# Side-chain substitutions in a minibinder against cytidine deaminase

The starting design is a 65-residue minibinder whose three helices rest against cytidine deaminase. Its structures and all effects on binding are computed, not measured.

Target sequence: MRNLTQPDLALLAFAREIQANSYSPYSRFRVGAAVYAGGEIFQGVNVENAAYGSTLCAERSALTAAVTAGCTEIDAVAIVGDSESPTVPCGACRQALAEFNPEMRVIMGGCTDEVMVMSLDELLPEAFVRGYLDQDES

Starting binder sequence: QRPVENMSLDEWIEHVRHLQSRYNIRELLARAEEDPGSLSEEERRDVEIFLVARRMFREAFRGNQ

This is the structural model for those sequences.
């Protein structure tokens, strides 16, 4: 369990700021993200596609901006979506981020003041409540 | 009268936006290391603010506080 800090709130504010720039005509679900890399902040938004498998998530957009600028040492990512509860990155986006730092701090927000903070390697899928590993098909 | 460590969240956000809009930060830091005499008074001050903020934020993001 991770305590919320002022730097977390700062990075989250950058994610909220850019959220309105989302290109989300299909879902109407706007996501903003901000990556803290090498002391700099890089923002990103989701960019949807009619072929939804080609949609680019906000956190990946922010990641590519950071890498393009030559910043690969990523300490944290903040993500904000149009959900009431904190917006959690999907598995593909977690994998993309993990390439750079599997222990990266992930700060997740939504429409309310509720914020969730975890490390990337601690994030669990929505199926956590069904994590009975000895229930495999052996 | 303006210690970086005592900045409010809003003040820090504004400084980050200012620095990133004004400089290529990586180029400024490289110049500060390789040729510090080339920096103006304003550039030296901006580098100091950036480095203190970077240290503080990195420590917070690593969970050391």
């Amino acid at each position: 369990m991770r305590n919320l800090t002022q730097p977390d709130l700062a990075l989250l504010a950058f994610a909220r700021e850019i959220q309105a720039n989302s290109y989300s005509p299909y879902s109407r679900f706007r996501v903003g993200a901000a990556v803290y890399a090498g002391g700099e902040i890089f923002q990103g938004v989701n960019v949807e596609n009619a072929a939804y498998g080609s949609t680019l998530c906000a956190e990946r957009s922010a990641l590519t901006a950071a890498v393009t600028a030559g910043c690969t040492e990523i300490d944290a990512v903040a993500i904000v979506g149009d959900s009431e509860s904190p917006t959690v990155p999907c598995g593909a986006c977690r994998q993309a981020l993990a390439e750079f730092n599997p222990e990266m701090r992930v700060i997740m927000g939504g429409c309310t003041d509720e914020v969730m903070v975890m490390s990337l390697d601690e994030l669990l899928p929505e199926a956590f409540v069904r994590g009975y590993l000895d229930q495999d098909e052996s | 009268q303006r210690p970086v460590e005592n900045m409010s969240l809003d003040e820090w956000i504004e400084h980050v936006r200012h620095l990133q809009s004004r400089y290529n930060i990586r180029e400024l830091l490289a110049r500060a290391e390789e040729d510090p005499g080339s920096l103006s008074e304003e550039e030296r001050r901006d580098v100091e603010i950036f480095l203190v903020a970077r240290r503080m934020f990195r420590e917070a993001f690593r969970g050391n506080q």

In helix 1, binder Leu9, Ile13 and Val16 cover a patch that includes target Ala10, Phe14 and Ile41, while binder Gln20 hydrogen-bonds to the backbone of that isoleucine. Helix 2 sets Ile25 against target Glu40 and Arg26 beside target Ala69, Gly70 and Cys71. From helix 3, Phe50 and Arg54 lie over target Gly39, Phe57 and Phe61 meet target Pro7 and Tyr36, and Arg58 forms salt bridges with target Glu73 and Asp75. This design is the first running best.

## 1. R26G

If the binder takes on R26G, its engagement with the target will likely be preserved. Binder Arg26, in helix 2, hydrogen-bonds to the backbone of target Ala69 and leans on Gly70 and Cys71. Glycine gives up these contacts and only grazes target Glu40, while binder Phe57 loses touch with target Ala10. The arginine's contacts therefore seem dispensable, but with no gain the starting design stays.

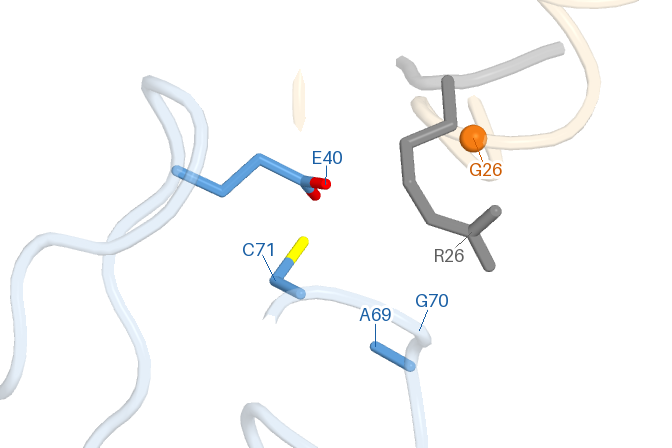
R26G near target Glu40, Ala69, Gly70 and Cys71, with the old side chain gray, the new one orange and target residues blue. Only one of the repeated predictions is pictured each time, with dashes for its possible hydrogen bonds; some don't hold up in repeat predictions, and the text doesn't count them.

## 2. F57A/G63A

The predicted effect of F57A/G63A on affinity is detrimental. Binder Phe57, in helix 3, lies against target Pro7, Ala10 and Tyr36, whereas the binder's loop residue Gly63 has no lasting contact. The variant cannot be placed reliably on the target. Losing the ring from a nonpolar surface is the likelier cause, although the two substitutions are not separated.

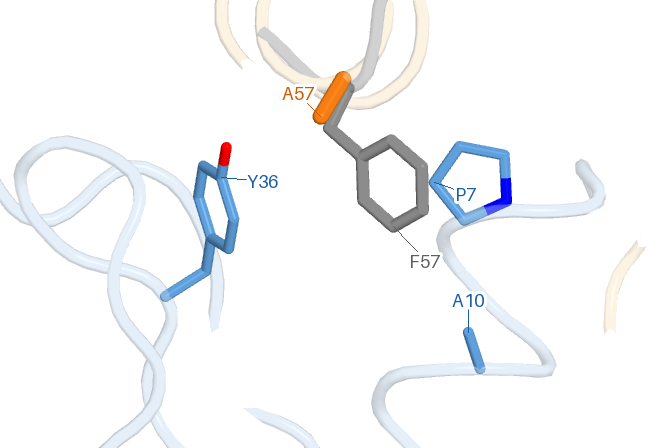
F57A beside target Pro7, Ala10 and Tyr36.

## 3. F50Y/R54F

For F50Y/R54F, the model expects binding to fall. Both binder positions lie in helix 3 over target Gly39, and Phe50 also touches target Glu40. Glycine leaves the backbone exposed for close approach, and an added hydroxyl or a rigid ring may fit poorly there. The variant's position is uncertain, and the loss cannot be assigned to either change.

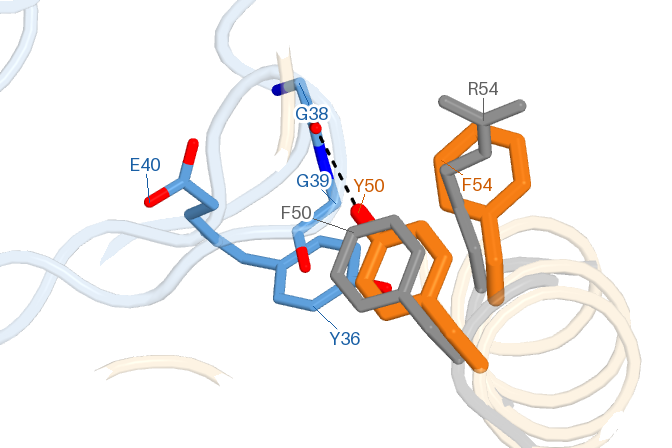
F50Y/R54F with target Tyr36, Gly38, Gly39 and Glu40.

## 4. I25D

I25D probably impairs binding severely. Binder Ile25, in helix 2, rests against target Glu40, whose side chain has a nonpolar stem and a charged tip. No dependable pose emerges with aspartate, which plausibly both removes the nonpolar contact and brings like charges together.

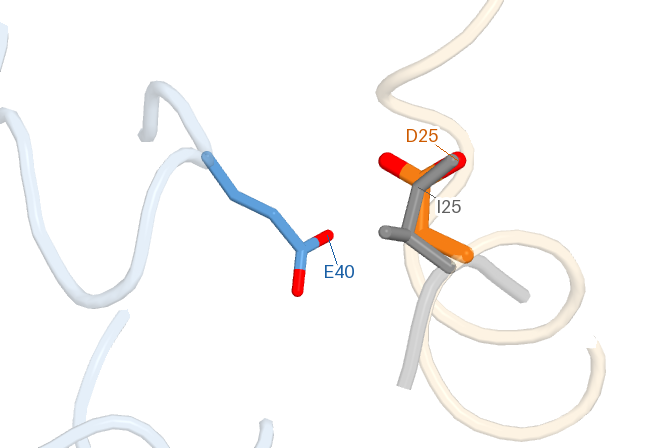
I25D beside target Glu40, with the variant superimposed on the earlier design's pose.

## 5. R26N

Versus the running best, the R26N variant is probably an equally good binder. Asparagine replaces the arginine's contacts with a hydrogen bond to the backbone of target Gly70. Elsewhere, binder Arg58 settles against target Asp75 and binder Phe57 leaves target Ala10. The exact hydrogen-bond partner at this loop appears to matter little, and the substitution is not kept.

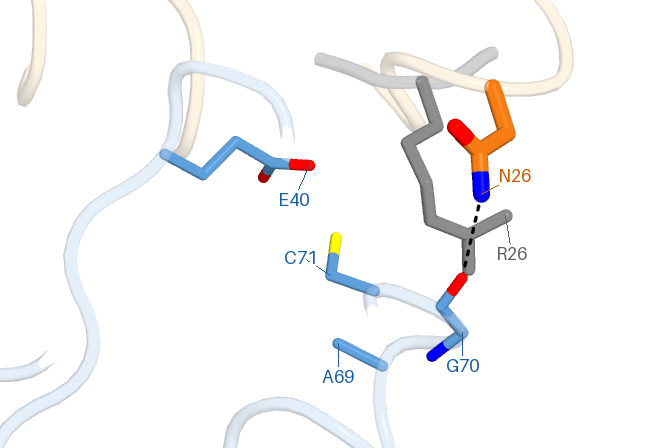
R26N near target Glu40, Ala69, Gly70 and Cys71.

## 6. F57M/F61I

Introduced into the binder, F57M/F61I gives a predicted affinity that is badly compromised. Binder Phe61 sits among target Pro7, Leu11, Tyr36, Asp75, Ala76 and Arg105, one helical turn from Phe57. Both replacements are hydrophobic, yet the variant finds no reliable placement. This suggests that the site needs the size or flat shape of at least one of the rings.

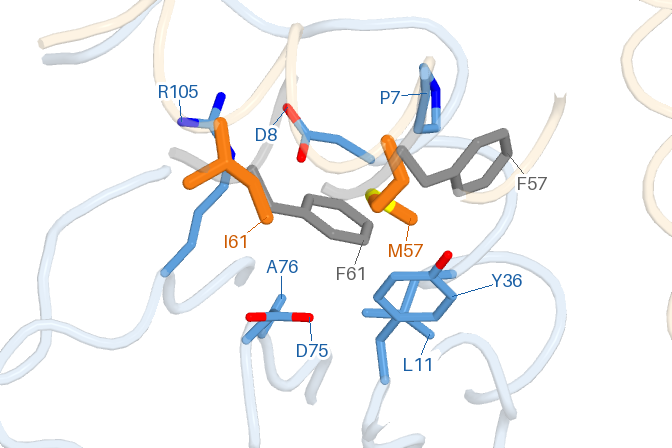
F57M/F61I with target Pro7, Asp8, Leu11, Tyr36, Asp75, Ala76 and Arg105.

## 7. R54M

If the binder takes on R54M, its engagement with the target will likely be impaired. Binder Arg54 lies along target Gly39, and with methionine the pose becomes uncertain. Arginine has no salt bridge here to explain the loss, but its length or polar tip may suit the exposed loop. That would also fit the result with phenylalanine in variant 3.

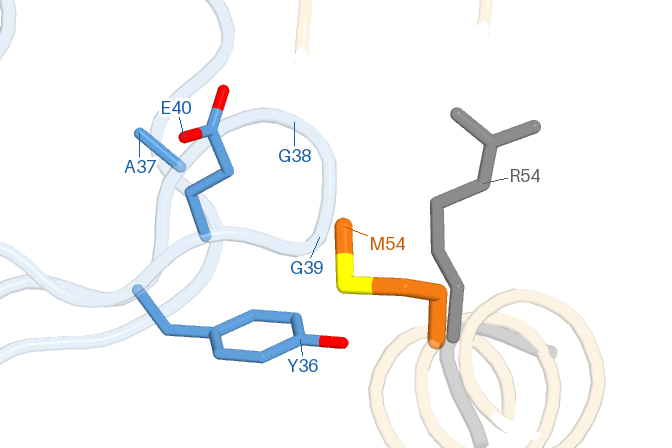
R54M near target Tyr36, Ala37, Gly38, Gly39 and Glu40, with the variant superimposed on the earlier design's pose.

## 8. I13L

The predicted effect of I13L on affinity is strongly beneficial. Binder Ile13, in helix 1, touches target Ala10 and Phe14. Leucine keeps both and also reaches target Leu11 and Ile41. Because it branches one carbon farther from the backbone, it probably fills this hydrophobic patch better, and it is generally more comfortable in a helix.

Other contacts shift as well. Binder Leu9 moves from target Leu9 and Ala10 to Gln6 and Pro7, binder Val16 leaves target Phe14, and the backbone of binder Gly63 hydrogen-bonds to target Arg2. The variant becomes the running best.

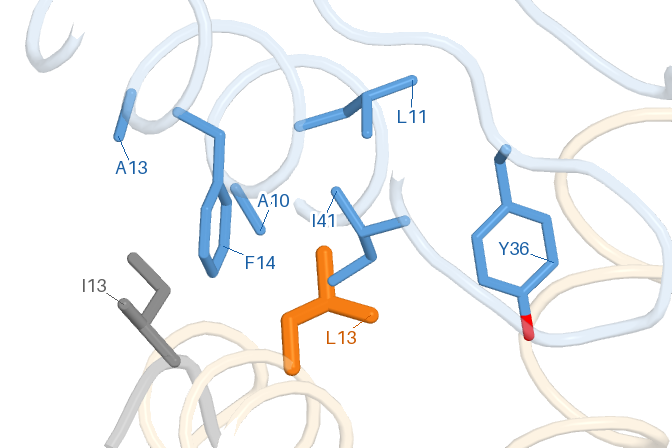
I13L among target Ala10, Leu11, Ala13, Phe14, Tyr36 and Ile41.

## 9. L9P/E14R

For L9P/E14R, the model expects binding to rise. Binder Pro9 meets target Gln6 and Pro7 just as leucine does, and binder residue 14 only brushes target Phe14 before and after. Binder Val16 loses its contact with target Ile41. These contacts do not explain the gain. Proline may steady the start of helix 1, or the charge reversal may help, but neither is tested alone. Both join I13L in the running best.

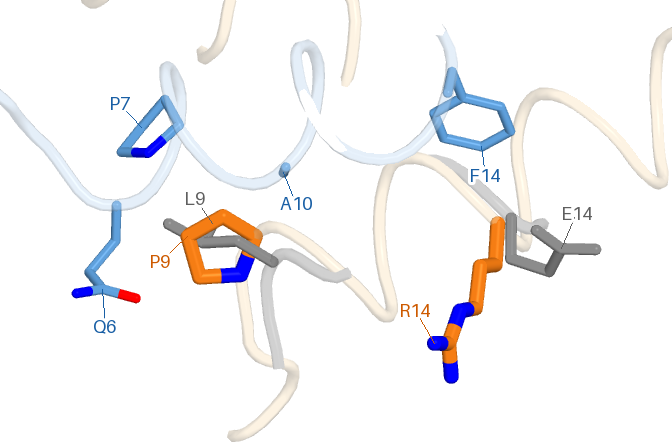
L9P/E14R near target Gln6, Pro7, Ala10 and Phe14.

## 10. E5A/R26K

E5A/R26K probably makes no difference to binding. Binder residue 5 lies in a loop and has no persistent target contact in either form. In the running best, binder Arg26 rests on target Gly70 and hydrogen-bonds to its backbone. Lysine, also long and positive, does the same. Neither substitution is carried forward.

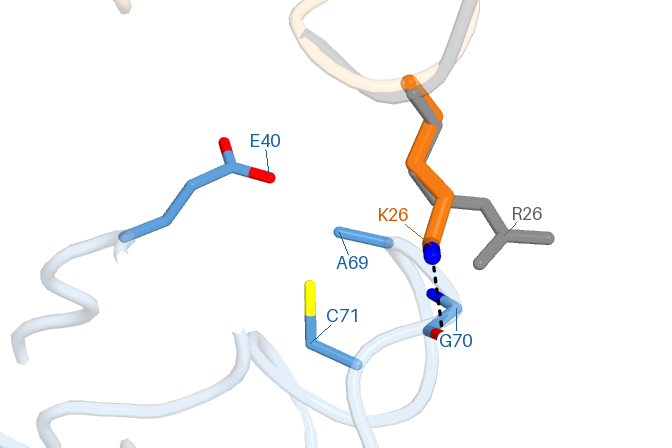
R26K near target Glu40, Ala69, Gly70 and Cys71.

## 11. R14V/R26Y

Versus the running best, the R14V/R26Y variant is probably the weaker binder. Binder Val14 remains at the fringe of target Phe14. Binder Tyr26 loses the hydrogen bond to target Gly70 and merely skims Glu40, Ala69 and Gly70. Since glycine is tolerated at position 26, the missing bond is an unlikely explanation by itself. The bulky ring, or valine's lack of charge and poor helix propensity, could be responsible.

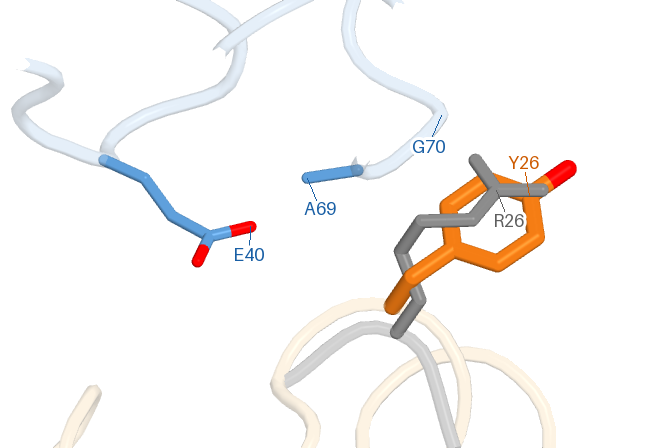
R26Y near target Glu40, Ala69 and Gly70.

## 12. P9N/I25Y

Introduced into the binder, P9N/I25Y gives a predicted affinity that is compromised. Binder Asn9 still touches target Gln6 and Pro7, and binder Tyr25 still lies against target Glu40. The partners are unchanged and do not account for the decline. Either proline's rigidity or isoleucine's compact shape may be missed.

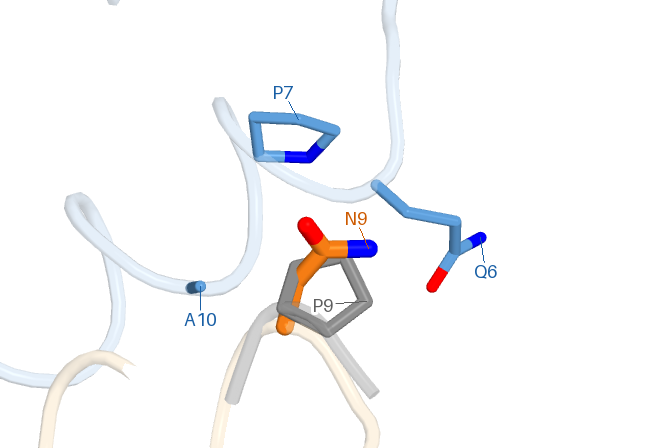
P9N beside target Gln6, Pro7 and Ala10.

## 13. F61Q

If the binder takes on F61Q, its engagement with the target will likely be greatly impaired. The ring of binder Phe61 spans the site between target Pro7 and Leu11 on a helix and Tyr36, Ala76 and their neighbours on strands. With glutamine, no trustworthy pose is found. This single substitution points to Phe61 as an anchor, probably because a flexible polar side chain cannot replace its broad nonpolar face.

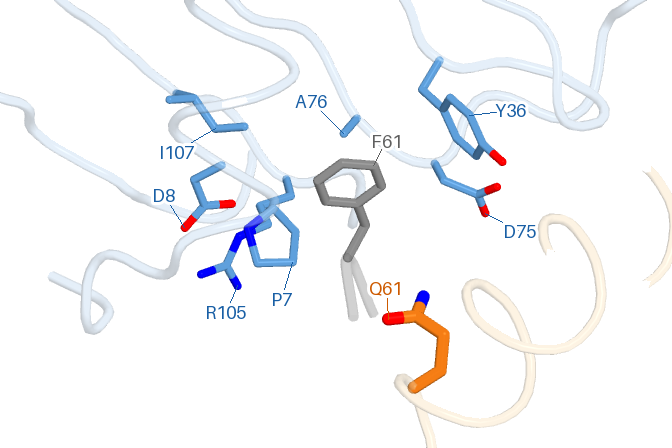
F61Q among target Pro7, Asp8, Tyr36, Asp75, Ala76, Arg105 and Ile107, with the variant superimposed on the earlier design's pose.

## 14. F50Y

The predicted effect of F50Y alone on affinity is detrimental. Binder Tyr50 stays on target Gly39 and gains a hydrogen bond to the backbone of Gly38, but loses the phenylalanine's contact with Glu40. Binder Arg62 also comes against target Asp75. The new bond apparently does not repay the lost packing or the cost of taking a hydroxyl out of water. Tyrosine may thus have contributed to the decline in variant 3.

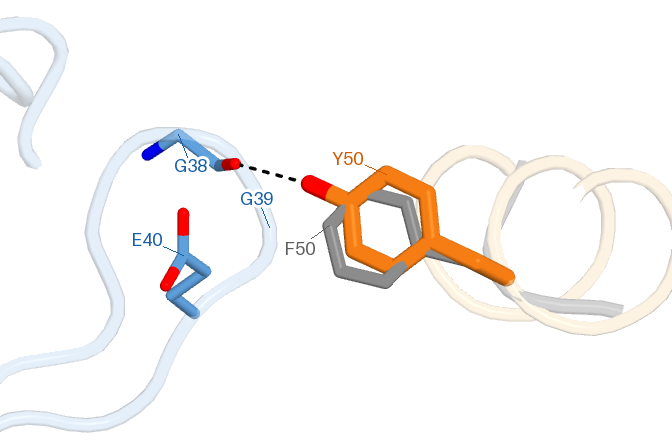
F50Y beside target Gly38, Gly39 and Glu40.

## 15. R26K

For R26K alone, the model expects binding to hold. Binder Lys26 touches target Gly70, this time without the backbone hydrogen bond that arginine makes. Lysine fares alike with and without that bond, which suggests it contributes little. The running best is unchanged.

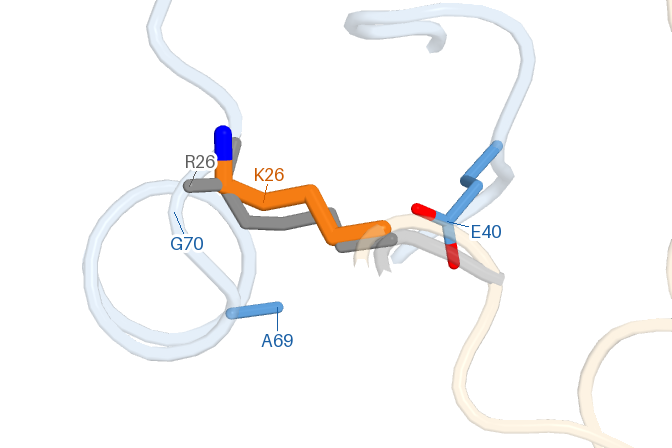
R26K near target Glu40, Ala69 and Gly70.

## 16. R26S

R26S probably leaves binding unchanged. Binder Ser26 gives up the arginine's hold on target Gly70 and makes no lasting target contact. As with glycine, the rest of the interface seems to suffice. Arginine is retained.

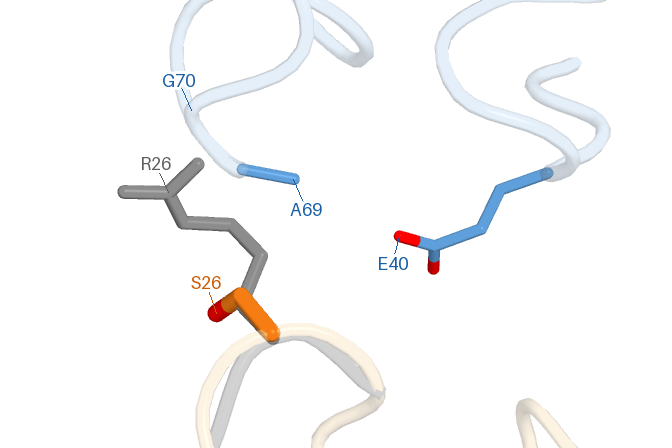
R26S near target Glu40, Ala69 and Gly70.

## 17. E34R

Versus the running best, the E34R variant is probably an equally good binder. Binder residue 34, in helix 2, makes no steady contact as either glutamate or arginine. The charge reversal is presumably too remote to matter and is not adopted.

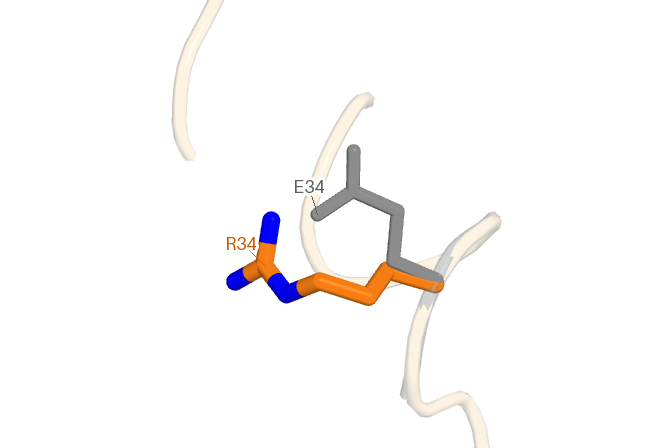
E34R, with no target residue close enough to be drawn.

## The final design

The best design overall is variant 9, which carries L9P/I13L/E14R. It is predicted to bind far better than the starting design, and its interface is modelled with confidence.

Final binder sequence: QRPVENMSPDEWLRHVRHLQSRYNIRELLARAEEDPGSLSEEERRDVEIFLVARRMFREAFRGNQ

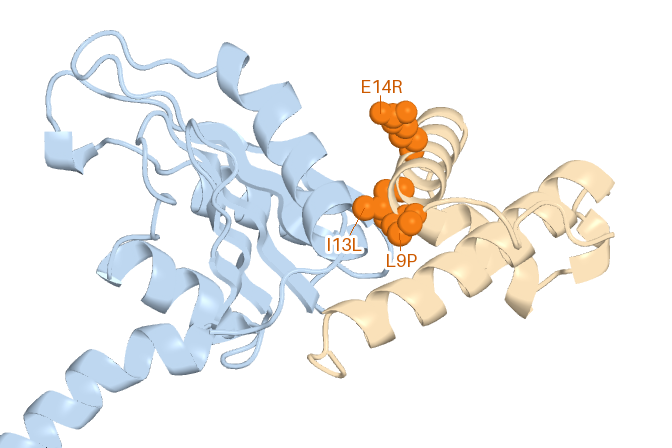
The final complex, with the target pale blue, the binder pale orange and the side chains that differ from the start shown as orange spheres.

## What the target wants from a binder

The predictions favor close nonpolar packing around target Pro7, Ala10, Leu11, Phe14, Tyr36 and Ile41. Leucine at binder position 13 gives the largest predicted gain, and phenylalanine at position 61 is the clearest anchor. Phe57 is also best kept, although it is only ever changed alongside another residue. Pro9 and Arg14 are favored as a pair.

Along target Gly38 to Glu40, the predictions favor phenylalanine over tyrosine at binder position 50, arginine over methionine at 54, and isoleucine at 25. Polar contacts border these patches in the final model, with binder Arg17 and Gln20 hydrogen-bonding to target Gln43 and Ile41, and binder Arg58 and Arg62 pairing with target Glu73 and Asp75. Their individual value is untested. Binder position 26 accepts glycine, serine, asparagine or lysine, and positions 5 and 34 tolerate the changes tried.

The models argue against placing an acid next to target Glu40, replacing the ring at binder position 61 with a polar side chain, and trading good packing for an extra hydrogen bond.